Designing a minibinder against a DUF3347 protein

How does a small helical protein grip a surface made mostly of loops, where greasy methionines and a proline sit among lysines, asparagines and acidic side chains? It has to cover the nonpolar atoms without stranding polar groups away from water. That was the problem posed by this site on a DUF3347 domain-containing protein from Cytophagales.

Target sequence: MKTTLLSIATVSLLMACGAQKGEEKETTTEATTEVKEEATSEEAATDSSAELVQAYMKLKDALVATNGAEAKAAATEMHNVITENDNQGELMSAAMKISNTEDVEEQRKAFLDLTAAFIAHVKANGSDETLYVQYCPMAFDNNGGNWVSLSSEIRNPYFGDKMLKCGKVEEEI

Starting binder, 67 residues: QKYFLTEKQIEDLIDILEYWTEEEKEEFFYFMLERVAKKGDKEALEEFIKEIEYIKYKVKKRKLLKQ

Below, residues numbered above 100 belong to the target and the rest to the binder. At the start, helix 1 lay against Y135, P137 and K168, helix 2 covered M138, F159 and M163, and the binder's opening loop reached N142. Each round mutated the best design so far, called the baseline. All structures and effects were computed from models of the interface, not measured.

1. The first round combined Q1->R in the opening loop with R35->Q in helix 2. Q1 had grazed D141, while R35 formed a salt bridge with D141 and leaned on F159. The pair was expected to hurt. Neither new residue held a contact, and the binder shifted. Losing the arginine's interactions may have mattered, but the two mutations could not be separated.

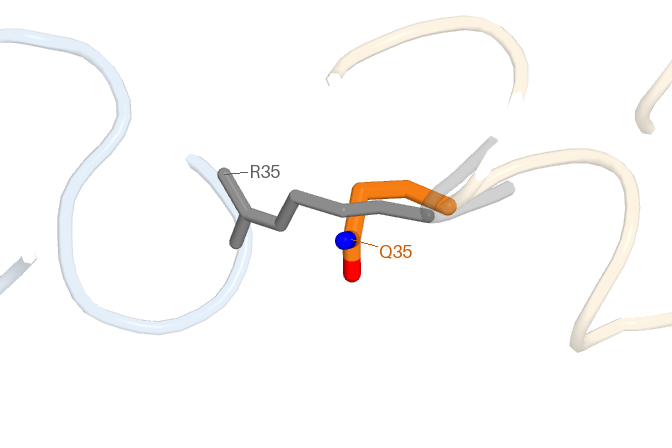
R35->Q with the old binder laid onto the new pose, old side chain gray and new orange; target residues, blue in close-ups, are too distant to appear here. Throughout, dashed lines are the polar contacts of just the one model drawn; the text goes by what most predictions agree on, which may be fewer bonds.

2. Next came E22->D and R35->L, both in helix 2, changing a residue with no steady contact and the partner of D141. The prediction was essentially unchanged. D22 stayed clear of the target and L35 only brushed F159, suggesting that the salt bridge was dispensable in this baseline.

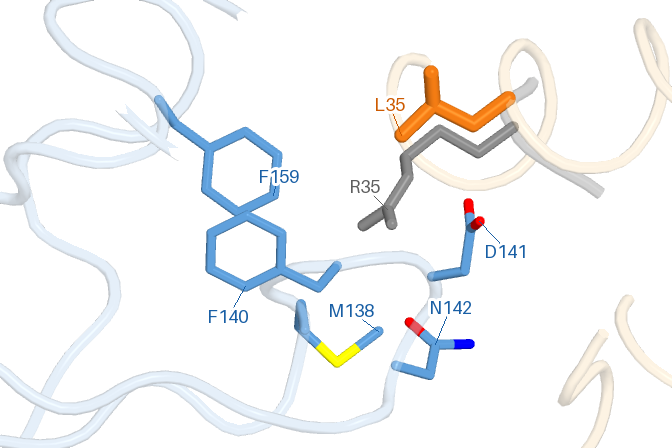
R35->L beside target residues M138, D141, N142 and F159.

3. F28->Q replaced a helix 2 ring that rested on M138 and M163, while F48->L altered a helix 3 residue with no lasting contact. Together they were expected to hurt. Q28 kept M163 but lost M138, and a polar amide was plausibly a poor neighbor for these methionines.

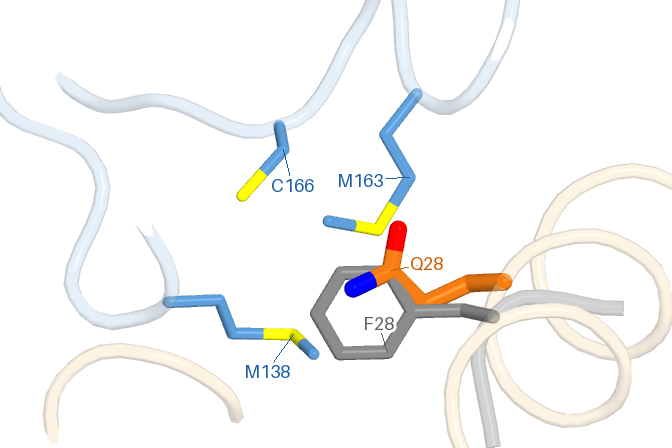
F28->Q near target residues M138, M163 and C166.

4. E27->M changed a noncontacting position in helix 2, and R35->I again removed the side chain that reached D141 and F159. This was expected neither to help nor to hurt. Neither replacement engaged the target, but M32 picked up M163 and F48 reached M138, perhaps offsetting the loss.

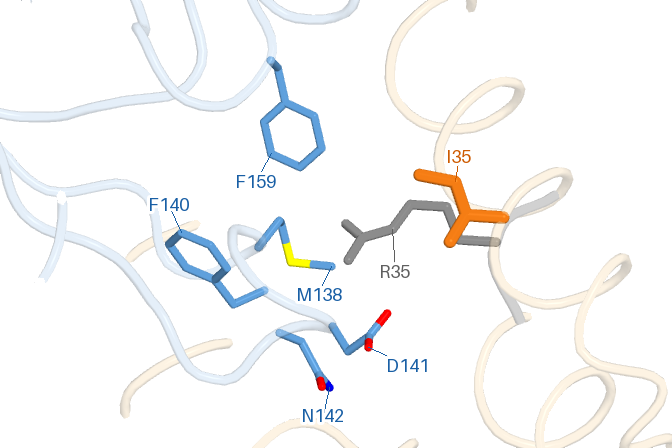
R35->I with target residues M138, D141, N142 and F159.

5. F4->Y added a hydroxyl to a loop residue with no steady contact, and F28->A cut the ring on M138 and M163 down to a methyl group. The pair was expected to help and became the baseline. Y4 remained free, while A28 still touched M163. The binder shifted, with hydrogen bonds from Q9 to Y135 and from W20 to the backbone of K165. A small nonpolar residue may have let the helices settle better. Since alanine also gave up M138, that loss alone could hardly explain round 3.

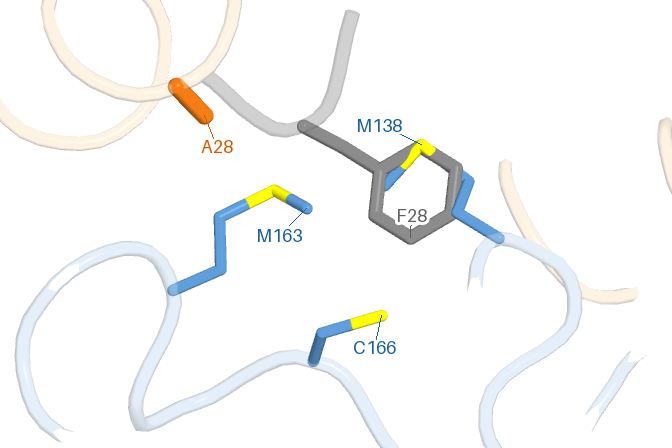
F28->A near target residues M138, M163 and C166.

6. Y4->Q in the loop and L17->Y in helix 1 both replaced residues without a stable target partner. Little difference was predicted, and the baseline stayed. Neither new side chain made contact. A shift brought L13 onto P137 but broke the Q9 bond to Y135 and the E24 salt bridge to K165, possibly an even trade.

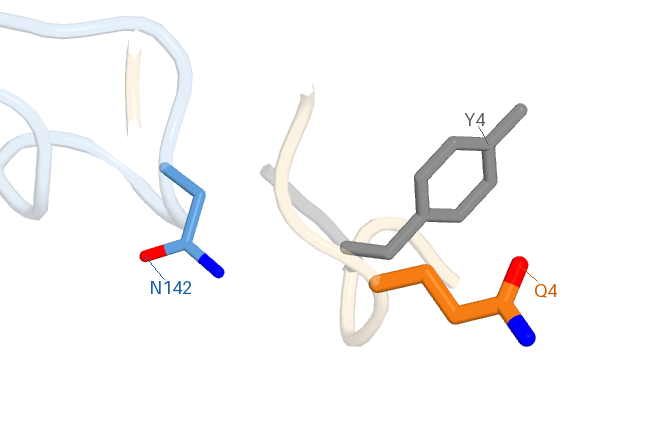
Y4->Q near target residue N142.

7. Helix 1 received I16->Q and Y19->D. I16 had nestled against P137, C166, G167 and K168, whereas Y19 only skimmed K165. These mutations were expected to hurt badly, and the binder could no longer be placed reliably. Making a closely packed hydrophobic position polar was the likelier cause, although the new aspartate may have contributed.

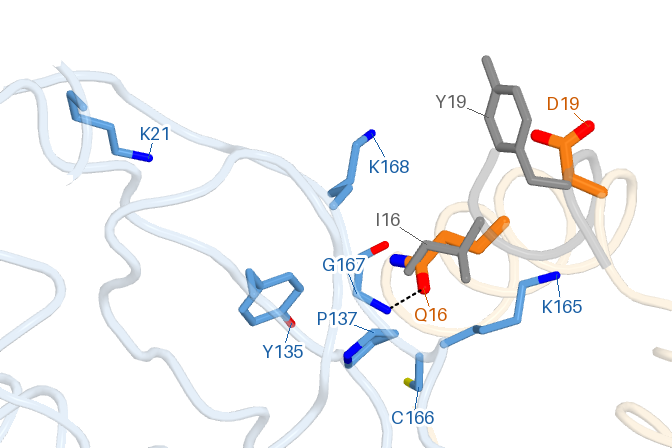
I16->Q and Y19->D with target residues including P137, K165, C166, G167 and K168.

8. L17->F changed a noncontacting residue in helix 1. W20->F, in the following loop, replaced an indole that lay against K165 and C166 and hydrogen-bonded to the K165 backbone. Expected to help, both were carried forward. F17 made no steady contact, and F20 rested on M163 and K165. As the binder moved, L13 met P137, F31 met M138, and R35 bonded to the M138 backbone. The extra packing may have outweighed the hydrogen bonds lost from W20 and between Q9 and Y135.

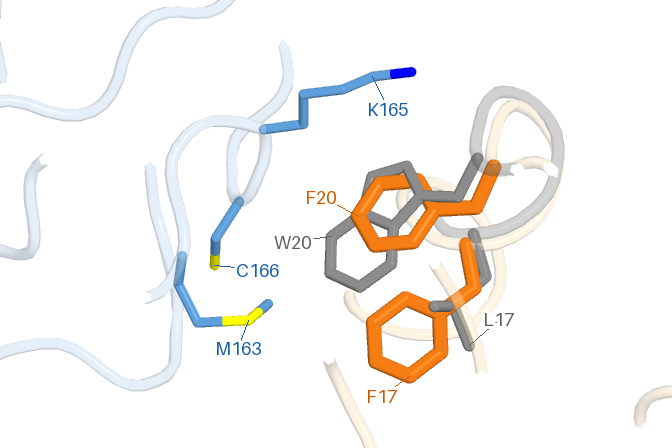
W20->F and L17->F near target residues M163, K165 and C166, with the old binder laid onto the new pose.

9. I16->E and A28->K put charges where isoleucine had touched P137 and C166 through K168, and alanine had touched M163. The expected harm was large, and no dependable binding arrangement emerged. Burying a charge means stripping away its water, a cost that either position could have imposed.

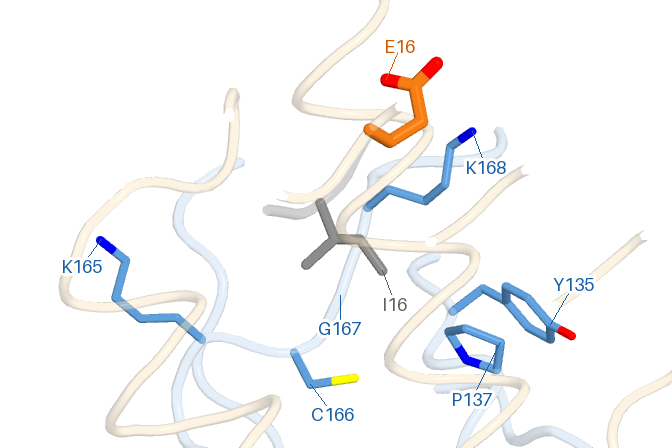
I16->E near target residues P137, C166, G167 and K168, with the variant laid onto the earlier pose.

10. L5->S shortened a loop residue lying against N142, and F31->V removed a helix 2 ring spanning M138, F159, K162 and M163. This was expected to hurt severely, leaving the binder's position uncertain. Valine probably could not cover so broad a patch, though serine's share of the damage was unknown.

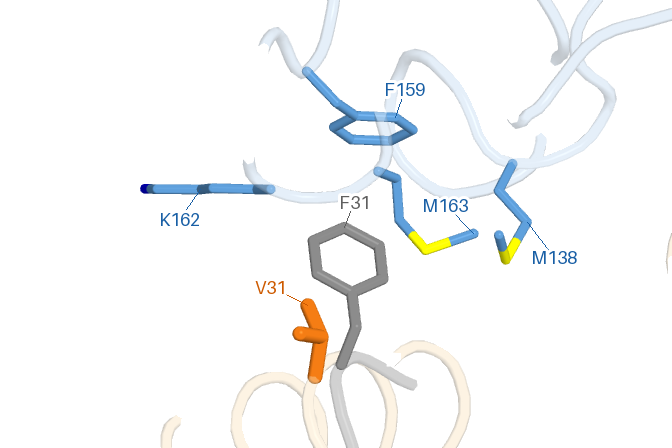
F31->V near target residues M138, F159, K162 and M163, with the variant laid onto the earlier pose.

11. D12->Q neutralized a helix 1 residue that touched Y135 and paired with K168, while I16->L reshaped the side chain against P137 and C166 through K168. A heavy penalty was predicted, with no trustworthy placement on the target. Leucine is about as greasy as isoleucine, so the likely cause was shape at 16, lost charge at 12, or both.

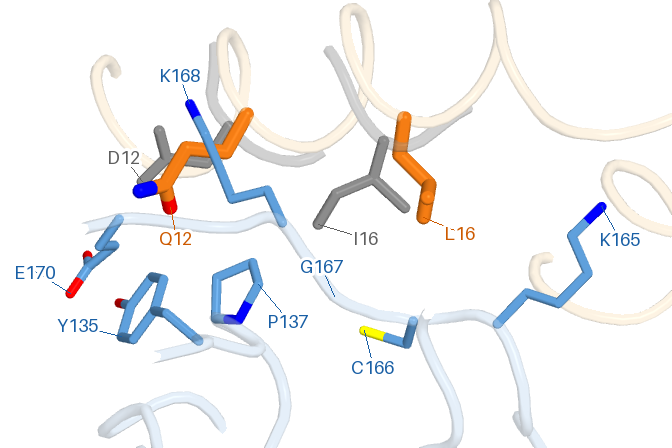
I16->L and D12->Q near target residues Y135, P137, C166 and K168, with the variant laid onto the earlier pose.

12. K2->N was paired with R35->Q. In this baseline, loop residue K2 touched N143, and R35 hydrogen-bonded to N142 and the M138 backbone. The combination was expected to hurt. N2 only grazed D141 through N143, Q35 found no partner, and Q9 lost its bond to the P137 backbone. Glutamine may have lacked arginine's reach, though once again it did not come alone.

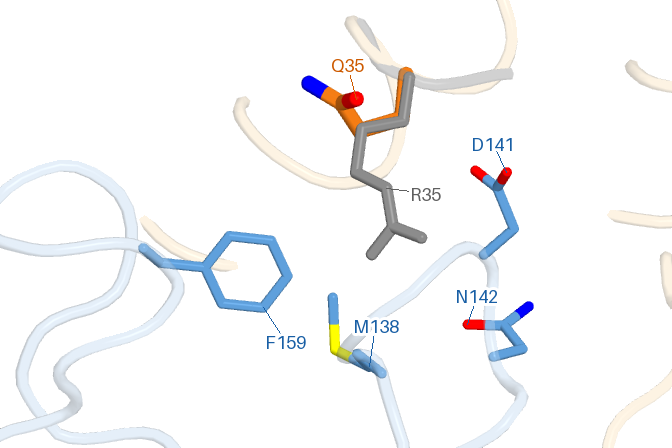
R35->Q beside target residues M138, D141, N142 and F159.

13. L5->Y enlarged the loop residue on N142, and K25->L changed a helix 2 position with no steady contact. These were expected to help and entered the baseline. L25 stayed off the target, but Y5 lay against P137, M138 and N142 and hydrogen-bonded to N142. In the shifted complex, Q9 regained Y135 and R35 regained F159. Tyrosine, with a ring for packing and a polar tip, seemed suited to this mixed surface, although it was not tested alone.

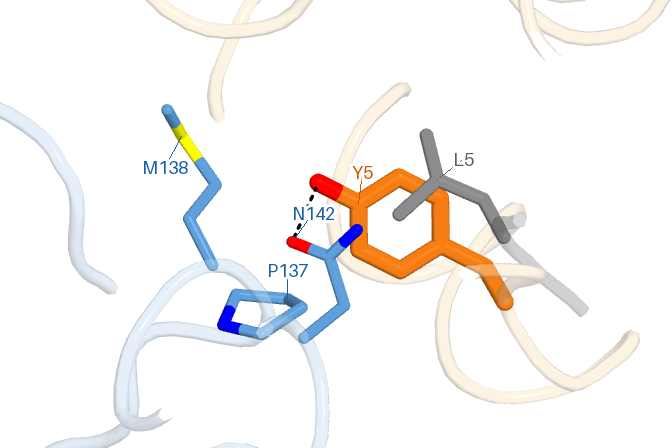
L5->Y against target residues P137, M138 and N142.

14. R35->Y replaced an arginine that now engaged D141, F159 and the M138 backbone, and F48->H replaced a ring just brushing N142. The models suggested this would hurt. Y35 offered only a hydrogen bond to D141, H48 made no lasting contact, and Y5 came away from P137 and M138. New contacts elsewhere, including F17 on M163, apparently did not compensate.

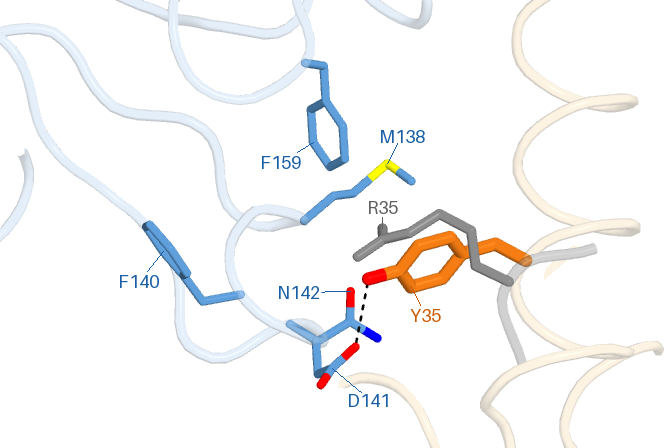
R35->Y among target residues M138, D141, N142 and F159.

15. K8->R changed a helix 1 residue without a target partner, and V36->N a helix 2 residue at the fringe of N142. They were expected to hurt. Their own contacts were unchanged and offered no explanation. The effect may have been indirect, since Y3 lost a backbone hydrogen bond to N142 and Y5 slipped off P137.

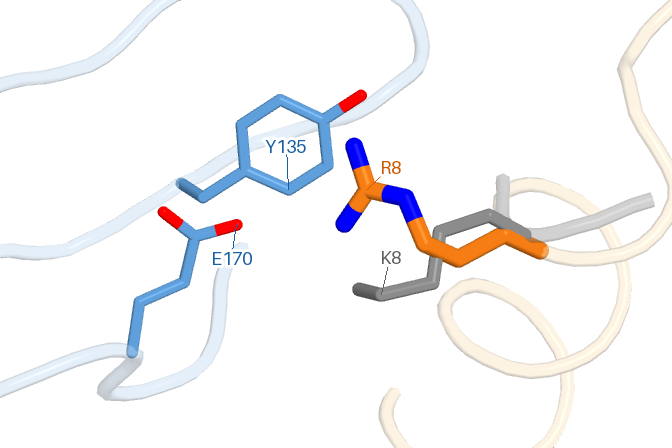
K8->R near target residues Y135 and E170.

16. D12->E lengthened the acid that touched Y135 and paired with K168 near E170, while A28->V added bulk against M163. The pair was expected to hurt greatly. E12 lost Y135 and the salt bridge yet stayed near the like-charged E170. V28 still touched M163, but Y3, Y5 and Q9 each lost an interaction. A misplaced carboxylate, crowding at 28, or both may have been responsible.

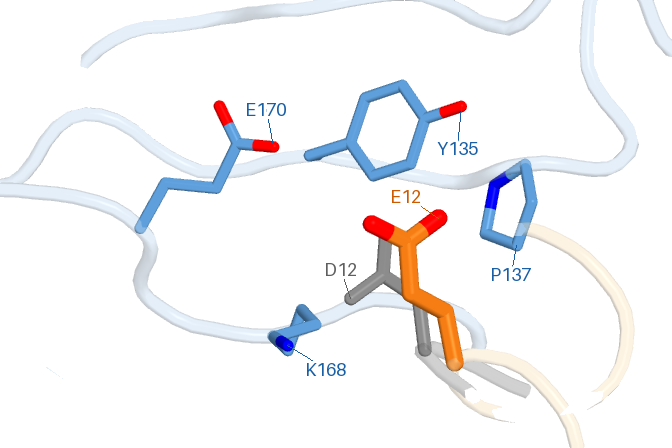
D12->E with target residues Y135, P137, K168 and E170.

The best design was the baseline from round 13, carrying F4->Y, L5->Y, L17->F, W20->F, K25->L and F28->A. Together these were expected to help greatly relative to the start, and the interface was predicted with confidence.

Final sequence: QKYYYTEKQIEDLIDIFEYFTEEELEEAFYFMLERVAKKGDKEALEEFIKEIEYIKYKVKKRKLLKQ

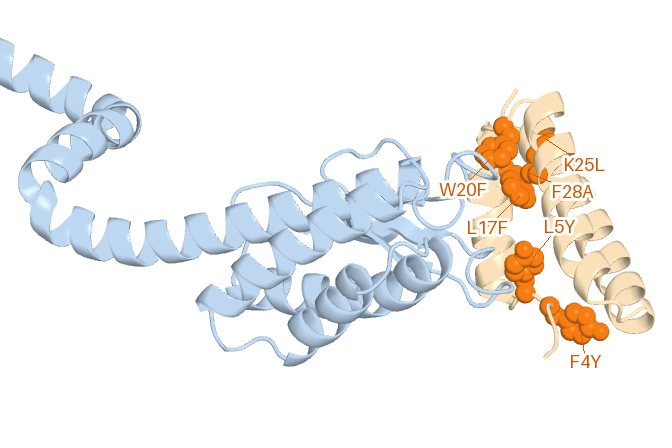
The final complex, with the target pale blue, the binder pale orange and side chains that differ from the start as orange spheres.

Against this target, the predictions favored well-fitted hydrophobic side chains at the center: L13 and I16 over P137, F31 across M138, F159 and M163, and M32 on M138. Beside M163, the preferred designs had phenylalanine at 20 and a small alanine at 28. Tyrosine at 5 linked the nonpolar patch to N142.

Around that center, the favored design matched the target's polar groups. Q9 hydrogen-bonded to Y135 and the backbone of N142 and N143, D12 and D15 paired with K168, E24 with K165, and R35 and K39 with D141. Leucine or isoleucine at 35 was tolerated early on, whereas designs with glutamine or tyrosine there fared worse.

Because mutations came in pairs, advice on any single position is an inference. With that limit, the predictions favored keeping isoleucine at 16 and aspartate at 12, even over close relatives, and avoiding polar or charged residues at 16 and 28, extra bulk at 28, and smaller side chains at 5 and 31.